A methionine on a helix of the target, osmotically inducible protein C from Xanthomonas, offers its flexible side chain to two helices of a 76-residue minibinder. The surrounding site is largely nonpolar, with a few basic residues.

Target sequence: MLGALGACTAITVSMVAARKQWPLTAVHVHLHYTQRGAAGTRITRQVELEGTLDDAQRARLLEVADKCPIHRLLTGEVRIETALQGDGDASGAAAGV

Starting binder: SKIAMILVLFLRRAQTYIRNGTLPSREMVRIAYEVLRRNGVSDRDIERLVRRYRKKDTISPDDIMDFMNDVVDYLQ

The two are predicted to dock like this:
């Protein structure tokens, strides 16, 4: 399941950026469960966008990730939280890199 | 899920033909037949899913997402 969601996210985001002629050079998607159990399932999706993109472009590509059909297939059984990774003031960038 | 695997197989095969963020219509249709036929969808039903895309030269990201949602609706 996570591999399918990751592939769908990366391909969809790349296609949209290419059609808009935005200078996206790579997409990396990191997925992990943050909750499994009786209270439900939550997946965190961290999206790393490489390229000379402004904040509006990055926000738009993040919105595209939510339109991925595998995202829609999972809706109602799973909560998916999507965020940018390694950009701006992200905690992951400050802590690890 | 079987539906998620079908969609990923379609996307990974389609990815090699994507140029400038679009997919040639004939390749989208060909790949759709290859993937769906292997998963037990009749040629009649496959044609219903793809025929509106045959009219186009290229398939946009929105078109691909619409097609995949149609496949989800069909298989659910």
């Amino acid at each position: 399941m996570l591999g399918a969601l990751g592939a769908c996210t990366a391909i969809t985001v790349s296609m949209v950026a290419a059609r808009k002629q935005w200078p996206l050079t790579a997409v990396h998607v990191h997925l992990h469960y943050t909750q499994r159990g009786a209270a439900g399932t939550r997946i965190t999706r961290q999206v790393e966008l490489e390229g000379t993109l402004d904040d509006a472009q990055r926000a738009r590509l993040l919105e595209v990730a939510d339109k991925c059909p595998i995202h829609r297939l999972l809706t109602g059984e799973v909560r998916i939280e999507t965020a940018l990774q390694g950009d701006g003031d992200a905690s992951g960038a400050a802590a690890g890199v | 899920s079987k539906i998620a695997m079908i969609l990923v197989l379609f996307l990974r095969r389609a990815q090699t033909y994507i140029r400038n963020g679009t997919l040639p219509s004939r390749e989208m249709v060909r790949i759709a037949y290859e993937v769906l036929r292997r998963n037990g969808v009749s040629d009649r039903d496959i044609e219903r899913l793809v025929r509106r895309y045959r009219k186009k030269d290229t398939i946009s990201p929105d078109d691909i997402m619409d097609f995949m949602n149609d496949v989800v609706d069909y298989l659910q």

Every structure and change in binding described here is computed, and none is measured. Each step mutates the parent, meaning the best design so far. Residues belong to the binder unless identified as the target's.

## Step 1

Q: Are arginine in place of Ser25, glutamate in place of Asp57 and isoleucine in place of Val72 likely to harm binding?

A: No, they are likely beneficial, and the variant becomes the parent. On helix 4, Ile72 keeps valine's contact with target Leu73 and also reaches target Pro69. The extra nonpolar packing plausibly helps, although the other two mutations, which make no lasting target contact, may contribute.

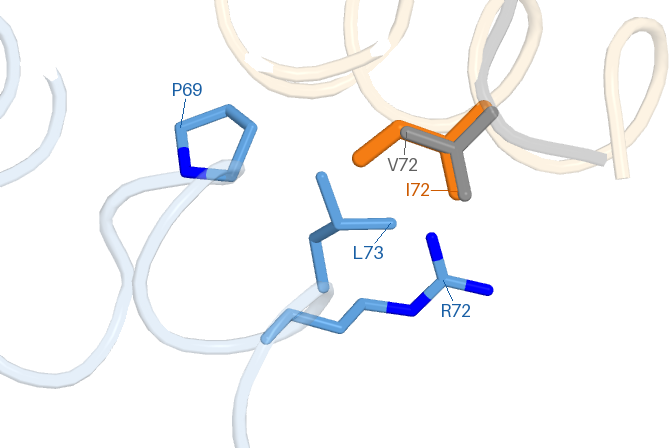
Isoleucine (orange) in place of Val72 (gray), with target Pro69, Arg72 and Leu73 (blue). Here and below, any dashes link polar atoms that lie close in one sampled model; some don't hold up in repeat predictions, and the text doesn't count them.

## Step 2

Q: In the model, do tyrosine in place of both Leu7 and Thr22 and methionine in place of Ile72 tighten or loosen the complex?

A: They loosen the modelled complex greatly. In the parent, Leu7 meets target Ile70, Thr22 meets target Arg19, and Ile72 covers target Pro69 and Leu73. The variant cannot be placed reliably, so crowding by the larger rings is only a guess.

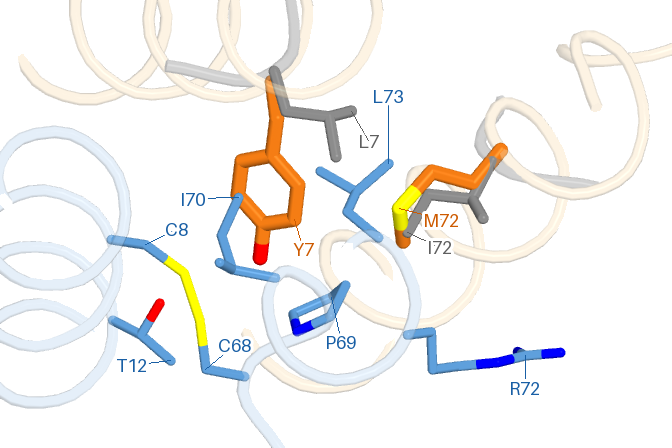
Tyrosine in place of Leu7 and methionine in place of Ile72, with target Pro69, Ile70 and Leu73.

## Step 3

Q: Would arginine in place of Met68 and tryptophan in place of Asn69 hurt the binder's grip?

A: Yes, predicted binding is far weaker. Met68 rests on target Pro69, and Asn69 hydrogen-bonds to target Arg72. No dependable complex emerges, but putting charge at a nonpolar contact and replacing a hydrogen-bonding amide could both be costly.

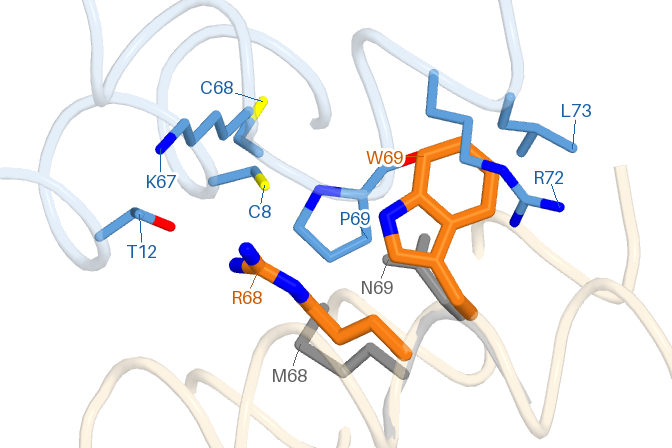
Arginine in place of Met68 and tryptophan in place of Asn69, overlaid on the parent's pose, with target Pro69 and Arg72.

## Step 4

Q: What do glutamine in place of Pro61 and valine in place of Met68 mean for target engagement?

A: Probably much weaker engagement. Pro61 nestles against target Met15, Val16 and Arg19, and Met68 against target Pro69. Glutamine may be too polar and valine too short, though the variant's contacts are uncertain.

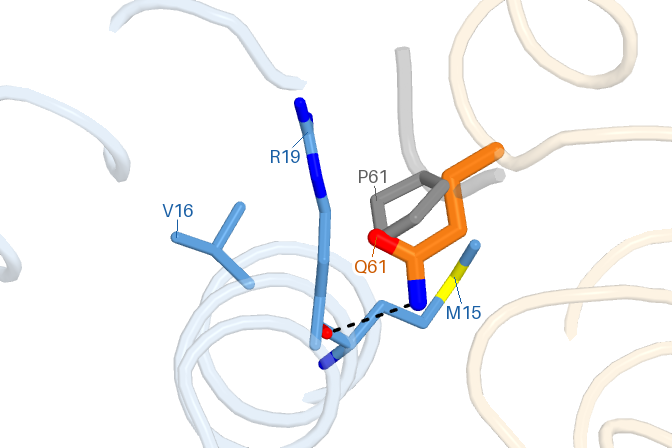
Glutamine in place of Pro61, with target Met15, Val16 and Arg19.

## Step 5

Q: Should a variant with leucine in place of Val8, tyrosine in place of Gln15 and glycine in place of Asp70 bind worse than the parent?

A: No, it is predicted to bind better, and all three mutations carry forward. On helix 1, Leu8 keeps target Ala4 and adds target Ala7, while Tyr15 extends from the target's Ile11 onto its Ser14 and Met15. Position 70 stays out of steady contact.

Elsewhere, Leu11 gains target Met15, and the hydrogen bond between Asn69 and target Arg72 gives way to one involving backbone. Broader coverage of the target helix is a reasonable explanation, but no mutation is isolated.

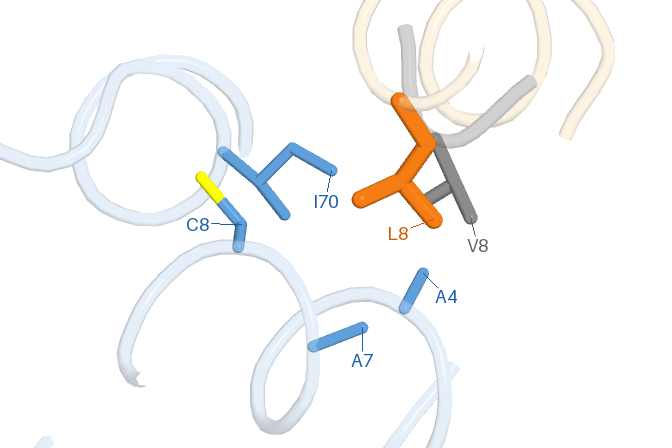
Leucine in place of Val8, with target Ala4, Ala7, Cys8 and Ile70.

## Step 6

Q: Are methionine in place of Leu11, serine in place of Ala14 and alanine in place of Pro61 likely to harm binding?

A: Yes, likely very harmful. Leu11 lies against target Cys8, Ile11 and Met15, and Pro61 against target Met15 and Arg19, while Ala14 has no regular target partner. Packing around target Met15 may suffer, but there is no trustworthy variant structure to check.

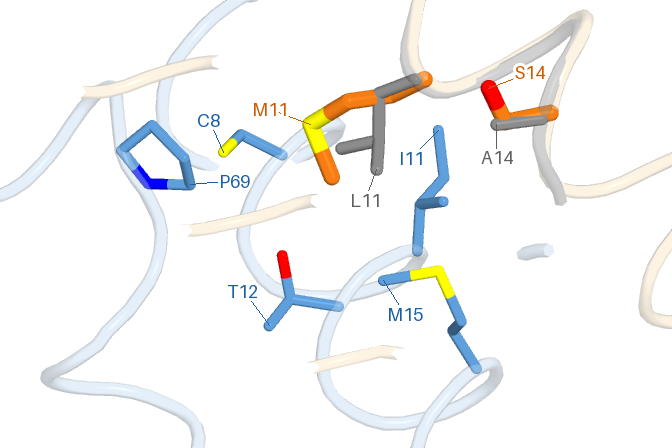
Methionine in place of Leu11 and serine in place of Ala14, overlaid on the parent's pose, with target Cys8, Ile11 and Met15.

## Step 7

Q: Do methionine in place of Ile18, threonine in place of Met65 and glutamate in place of Asn69 tighten or loosen the modelled complex?

A: They loosen it sharply in the model. Ile18 touches target Met15, Met65 spans target Thr12, Lys67 and Pro69, and Asn69 engages target Arg72. The new contacts are unresolved, though threonine probably lacks methionine's reach.

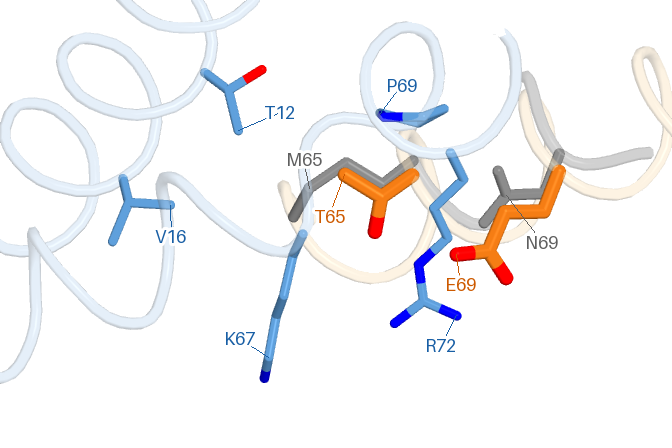
Threonine in place of Met65 and glutamate in place of Asn69, with target Thr12, Pro69 and Arg72.

## Step 8

Q: Would glutamine in place of Arg12 and glutamate in place of both Arg19 and Asp73 hurt the grip?

A: Yes, the computed grip is much weaker. Arg12 leans on target Ile11, Arg19 grazes target Ala18, and Asp73 forms a salt bridge with target Arg72. The binder becomes more negative, and the longer acid might misalign that bridge, but without a reliable pose the cause stays open.

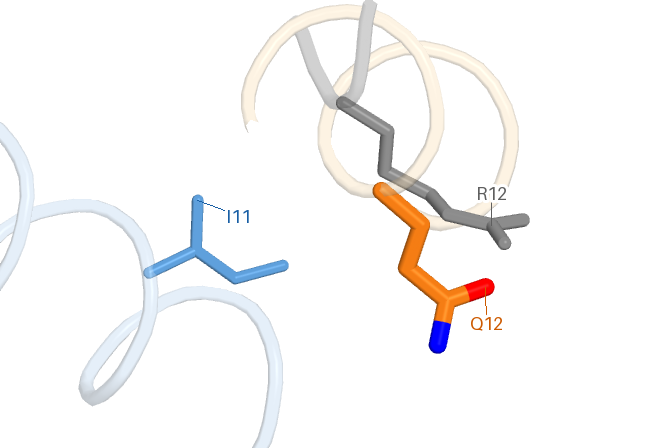
Glutamine in place of Arg12, with target Ile11.

## Step 9

Q: How would glutamate in place of Arg12, tryptophan in place of Ile72 and glutamine in place of Asp73 affect engagement?

A: Engagement is predicted to fall steeply. Glutamine cannot keep the salt bridge to target Arg72, tryptophan may crowd target Pro69 and Leu73, and glutamate offers target Ile11 a shorter chain. These are inferences, since the variant's placement is uncertain.

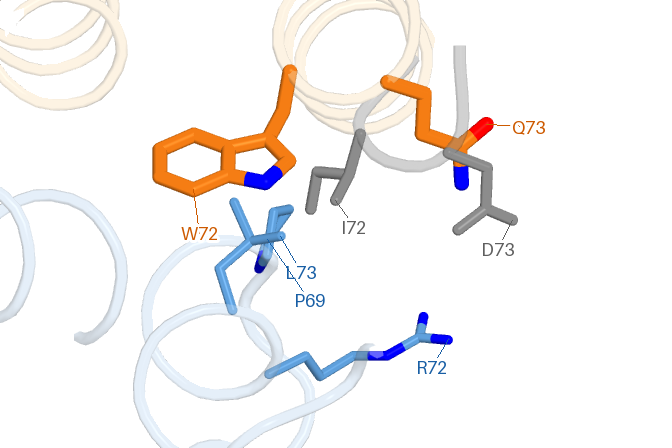
Tryptophan in place of Ile72 and glutamine in place of Asp73, with target Pro69, Arg72 and Leu73.

## Step 10

Q: Should leucine in place of Ile3 and threonine in place of Val35 give worse binding than the parent?

A: Yes, worse binding is expected. Either side chain at position 3 meets target Leu73, and neither at position 35, on helix 2, steadily touches the target. The contacts do not explain the loss.

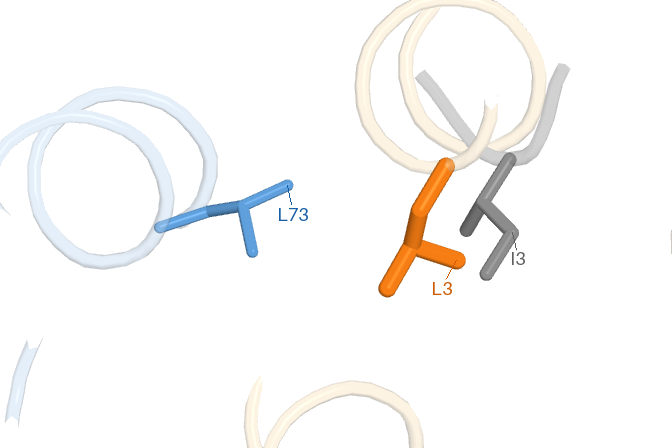
Leucine in place of Ile3, with target Leu73.

## Step 11

Q: Are methionine in place of Ala4 and histidine in place of Gln76 likely to be harmful?

A: No, likely beneficial, and both are kept. Ala4 only brushes target Ala4, Ile70 and Leu73, whereas Met4 packs against all three plus target Met1 and Leu74. Its long, flexible chain appears to fill a nonpolar gap beside helix 1. At the binder's end, His76 also makes fuller contact with target Leu73.

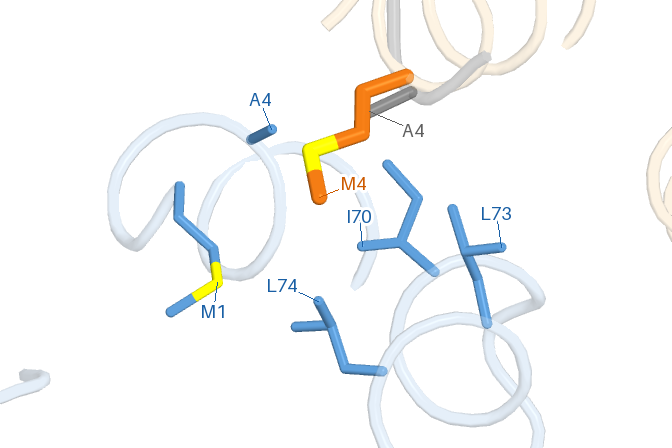
Methionine in place of Ala4, with target Met1, Ala4, Ile70, Leu73 and Leu74.

## Step 12

Q: In the model, do alanine in place of Met4 and histidine in place of Tyr74 tighten or loosen the complex?

A: The modelled complex is far looser. Ala4 retains only target Ile70, and Leu8 loses its own contact with that residue. Position 74 has no stable target contact either way, so losing methionine is the likelier cause.

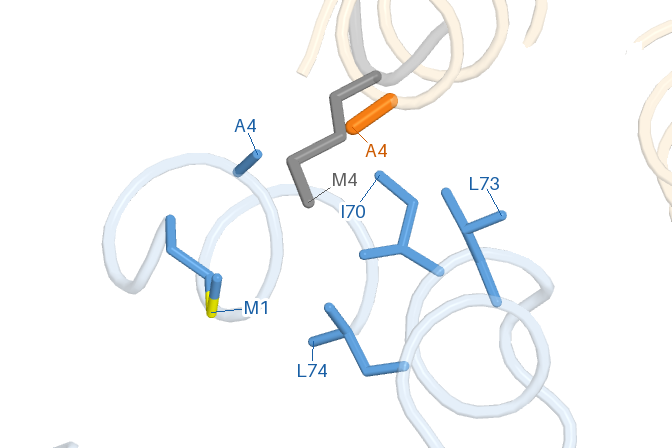
Alanine in place of Met4, with target Met1, Ile70 and Leu74.

## Step 13

Q: Would leucine in place of Ile3 and glutamine in place of His76 hurt the grip?

A: No, predicted binding holds about steady, and the parent stays. Both positions still meet target Leu73. This hints that Met4 drives the gain in step 11 and Thr35 the loss in step 10, although the backgrounds differ.

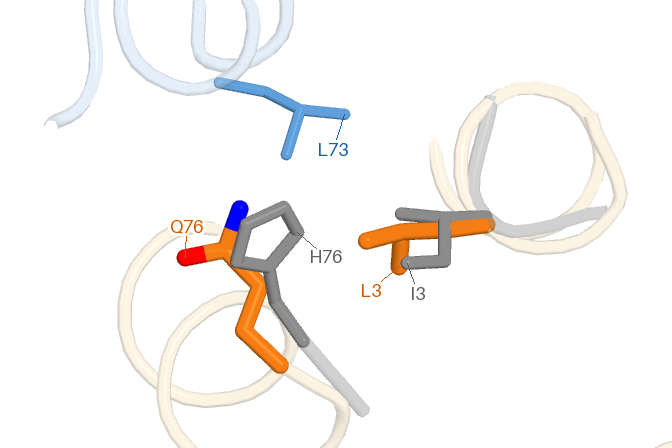
Leucine in place of Ile3 and glutamine in place of His76, with target Leu73.

## Step 14

Q: What does tryptophan in place of both Arg12 and His76 do to engagement?

A: It probably weakens engagement. Position 12 still touches target Ile11, and position 76 target Leu73. The large rings find no new partners, but the contacts leave the decline unexplained.

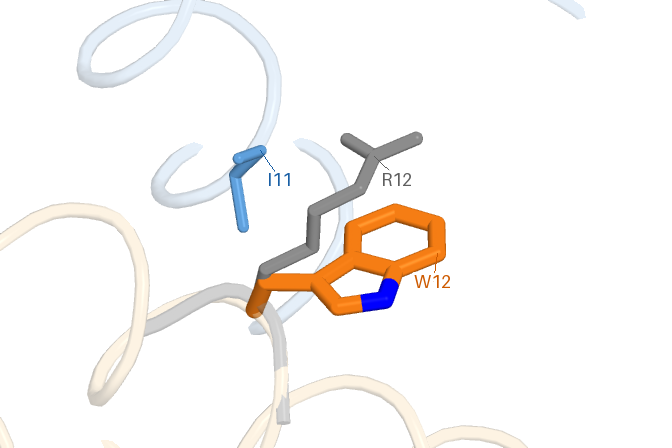
Tryptophan in place of Arg12, with target Ile11.

## Step 15

Q: Should a variant with valine in place of Leu7 and alanine in place of Leu8 bind worse than the parent?

A: Yes, it is predicted to bind far worse. Leu8 covers target Ala4, Ala7, Cys8 and Ile70, whereas Ala8 merely skims target Ile11. Val7 keeps target Ile70 and adds target Pro69, but Ile3 loses target Leu73 and Leu11 loses target Met15. The space left at position 8 seems the main liability.

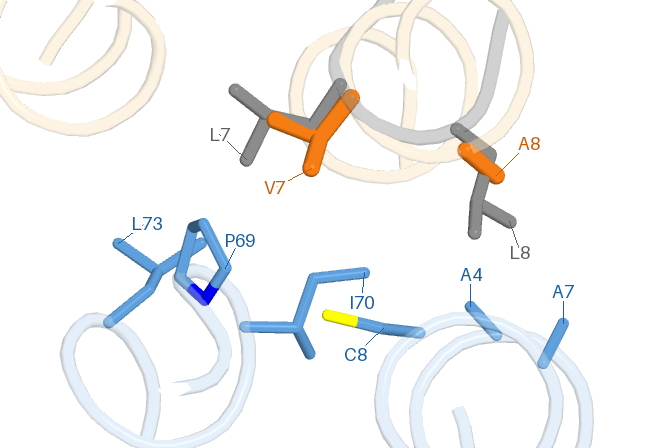
Valine in place of Leu7 and alanine in place of Leu8, with target Ala4, Ala7, Cys8 and Ile70.

## Step 16

Q: Are valine in place of Leu7 and threonine in place of Ile72 likely to harm binding?

A: No, likely beneficial, and both are kept. Val7 again adds target Pro69, while Thr72 leaves it and only grazes target Arg72 and Leu73. Met65 gains target Met15, Ile3 loses target Leu73, and Leu11 loses target Cys8 and Met15. The helices may settle differently, but this mixed exchange does not clearly explain the gain. Since Val7 is accepted here, Ala8 looks more responsible for step 15.

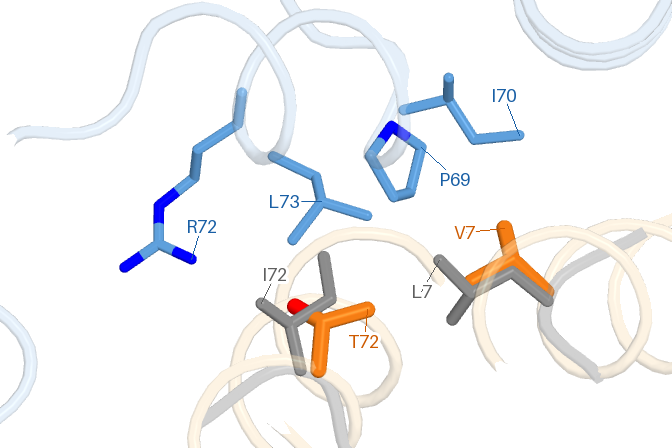
Valine in place of Leu7 and threonine in place of Ile72, with target Pro69, Ile70, Arg72 and Leu73.

## What the predictions favor

Step 16 gives the best design, predicted to bind far better than the start. It carries Met4, Val7, Leu8, Tyr15, Arg25, Glu57, Gly70, Thr72 and His76.

Final binder: SKIMMIVLLFLRRAYTYIRNGTLPRREMVRIAYEVLRRNGVSDRDIERLVRRYRKKETISPDDIMDFMNGVTDYLH

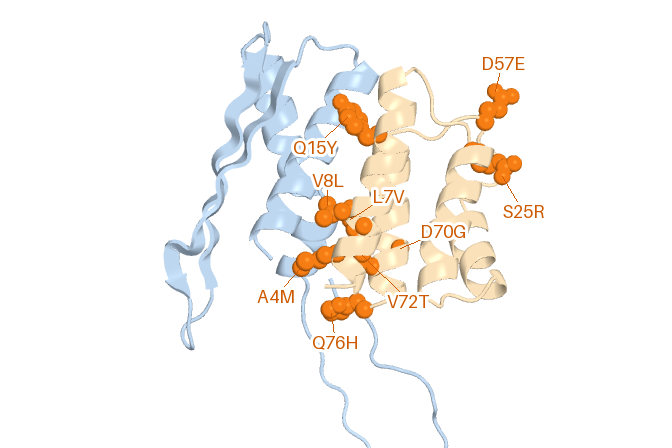
The final complex, with the target pale blue, the binder pale orange and side chains that differ from the start as orange spheres.

The predictions favor a fitted nonpolar face on helix 1. Long Met4 reaches target Ile70 and Leu74, compact Val7 meets target Pro69, and Leu8 covers target Ala4, Ala7 and Cys8. Leu11, aromatic Tyr15 and Ile18 continue that face across target Ile11 and Met15.

On helix 4, they favor keeping Pro61 and Ile64 against target Met15, and flexible Met65 and Met68 against target Pro69. Polar Asn69 and acidic Asp73 complement target Arg72, while modestly sized isoleucine or threonine suits position 72.

They argue against alanine at position 4 or 8, large rings at 7, 12 or 72, and shorter or polar replacements at 61, 65 and 68. Because the mutations come in groups, each of these preferences remains an inference.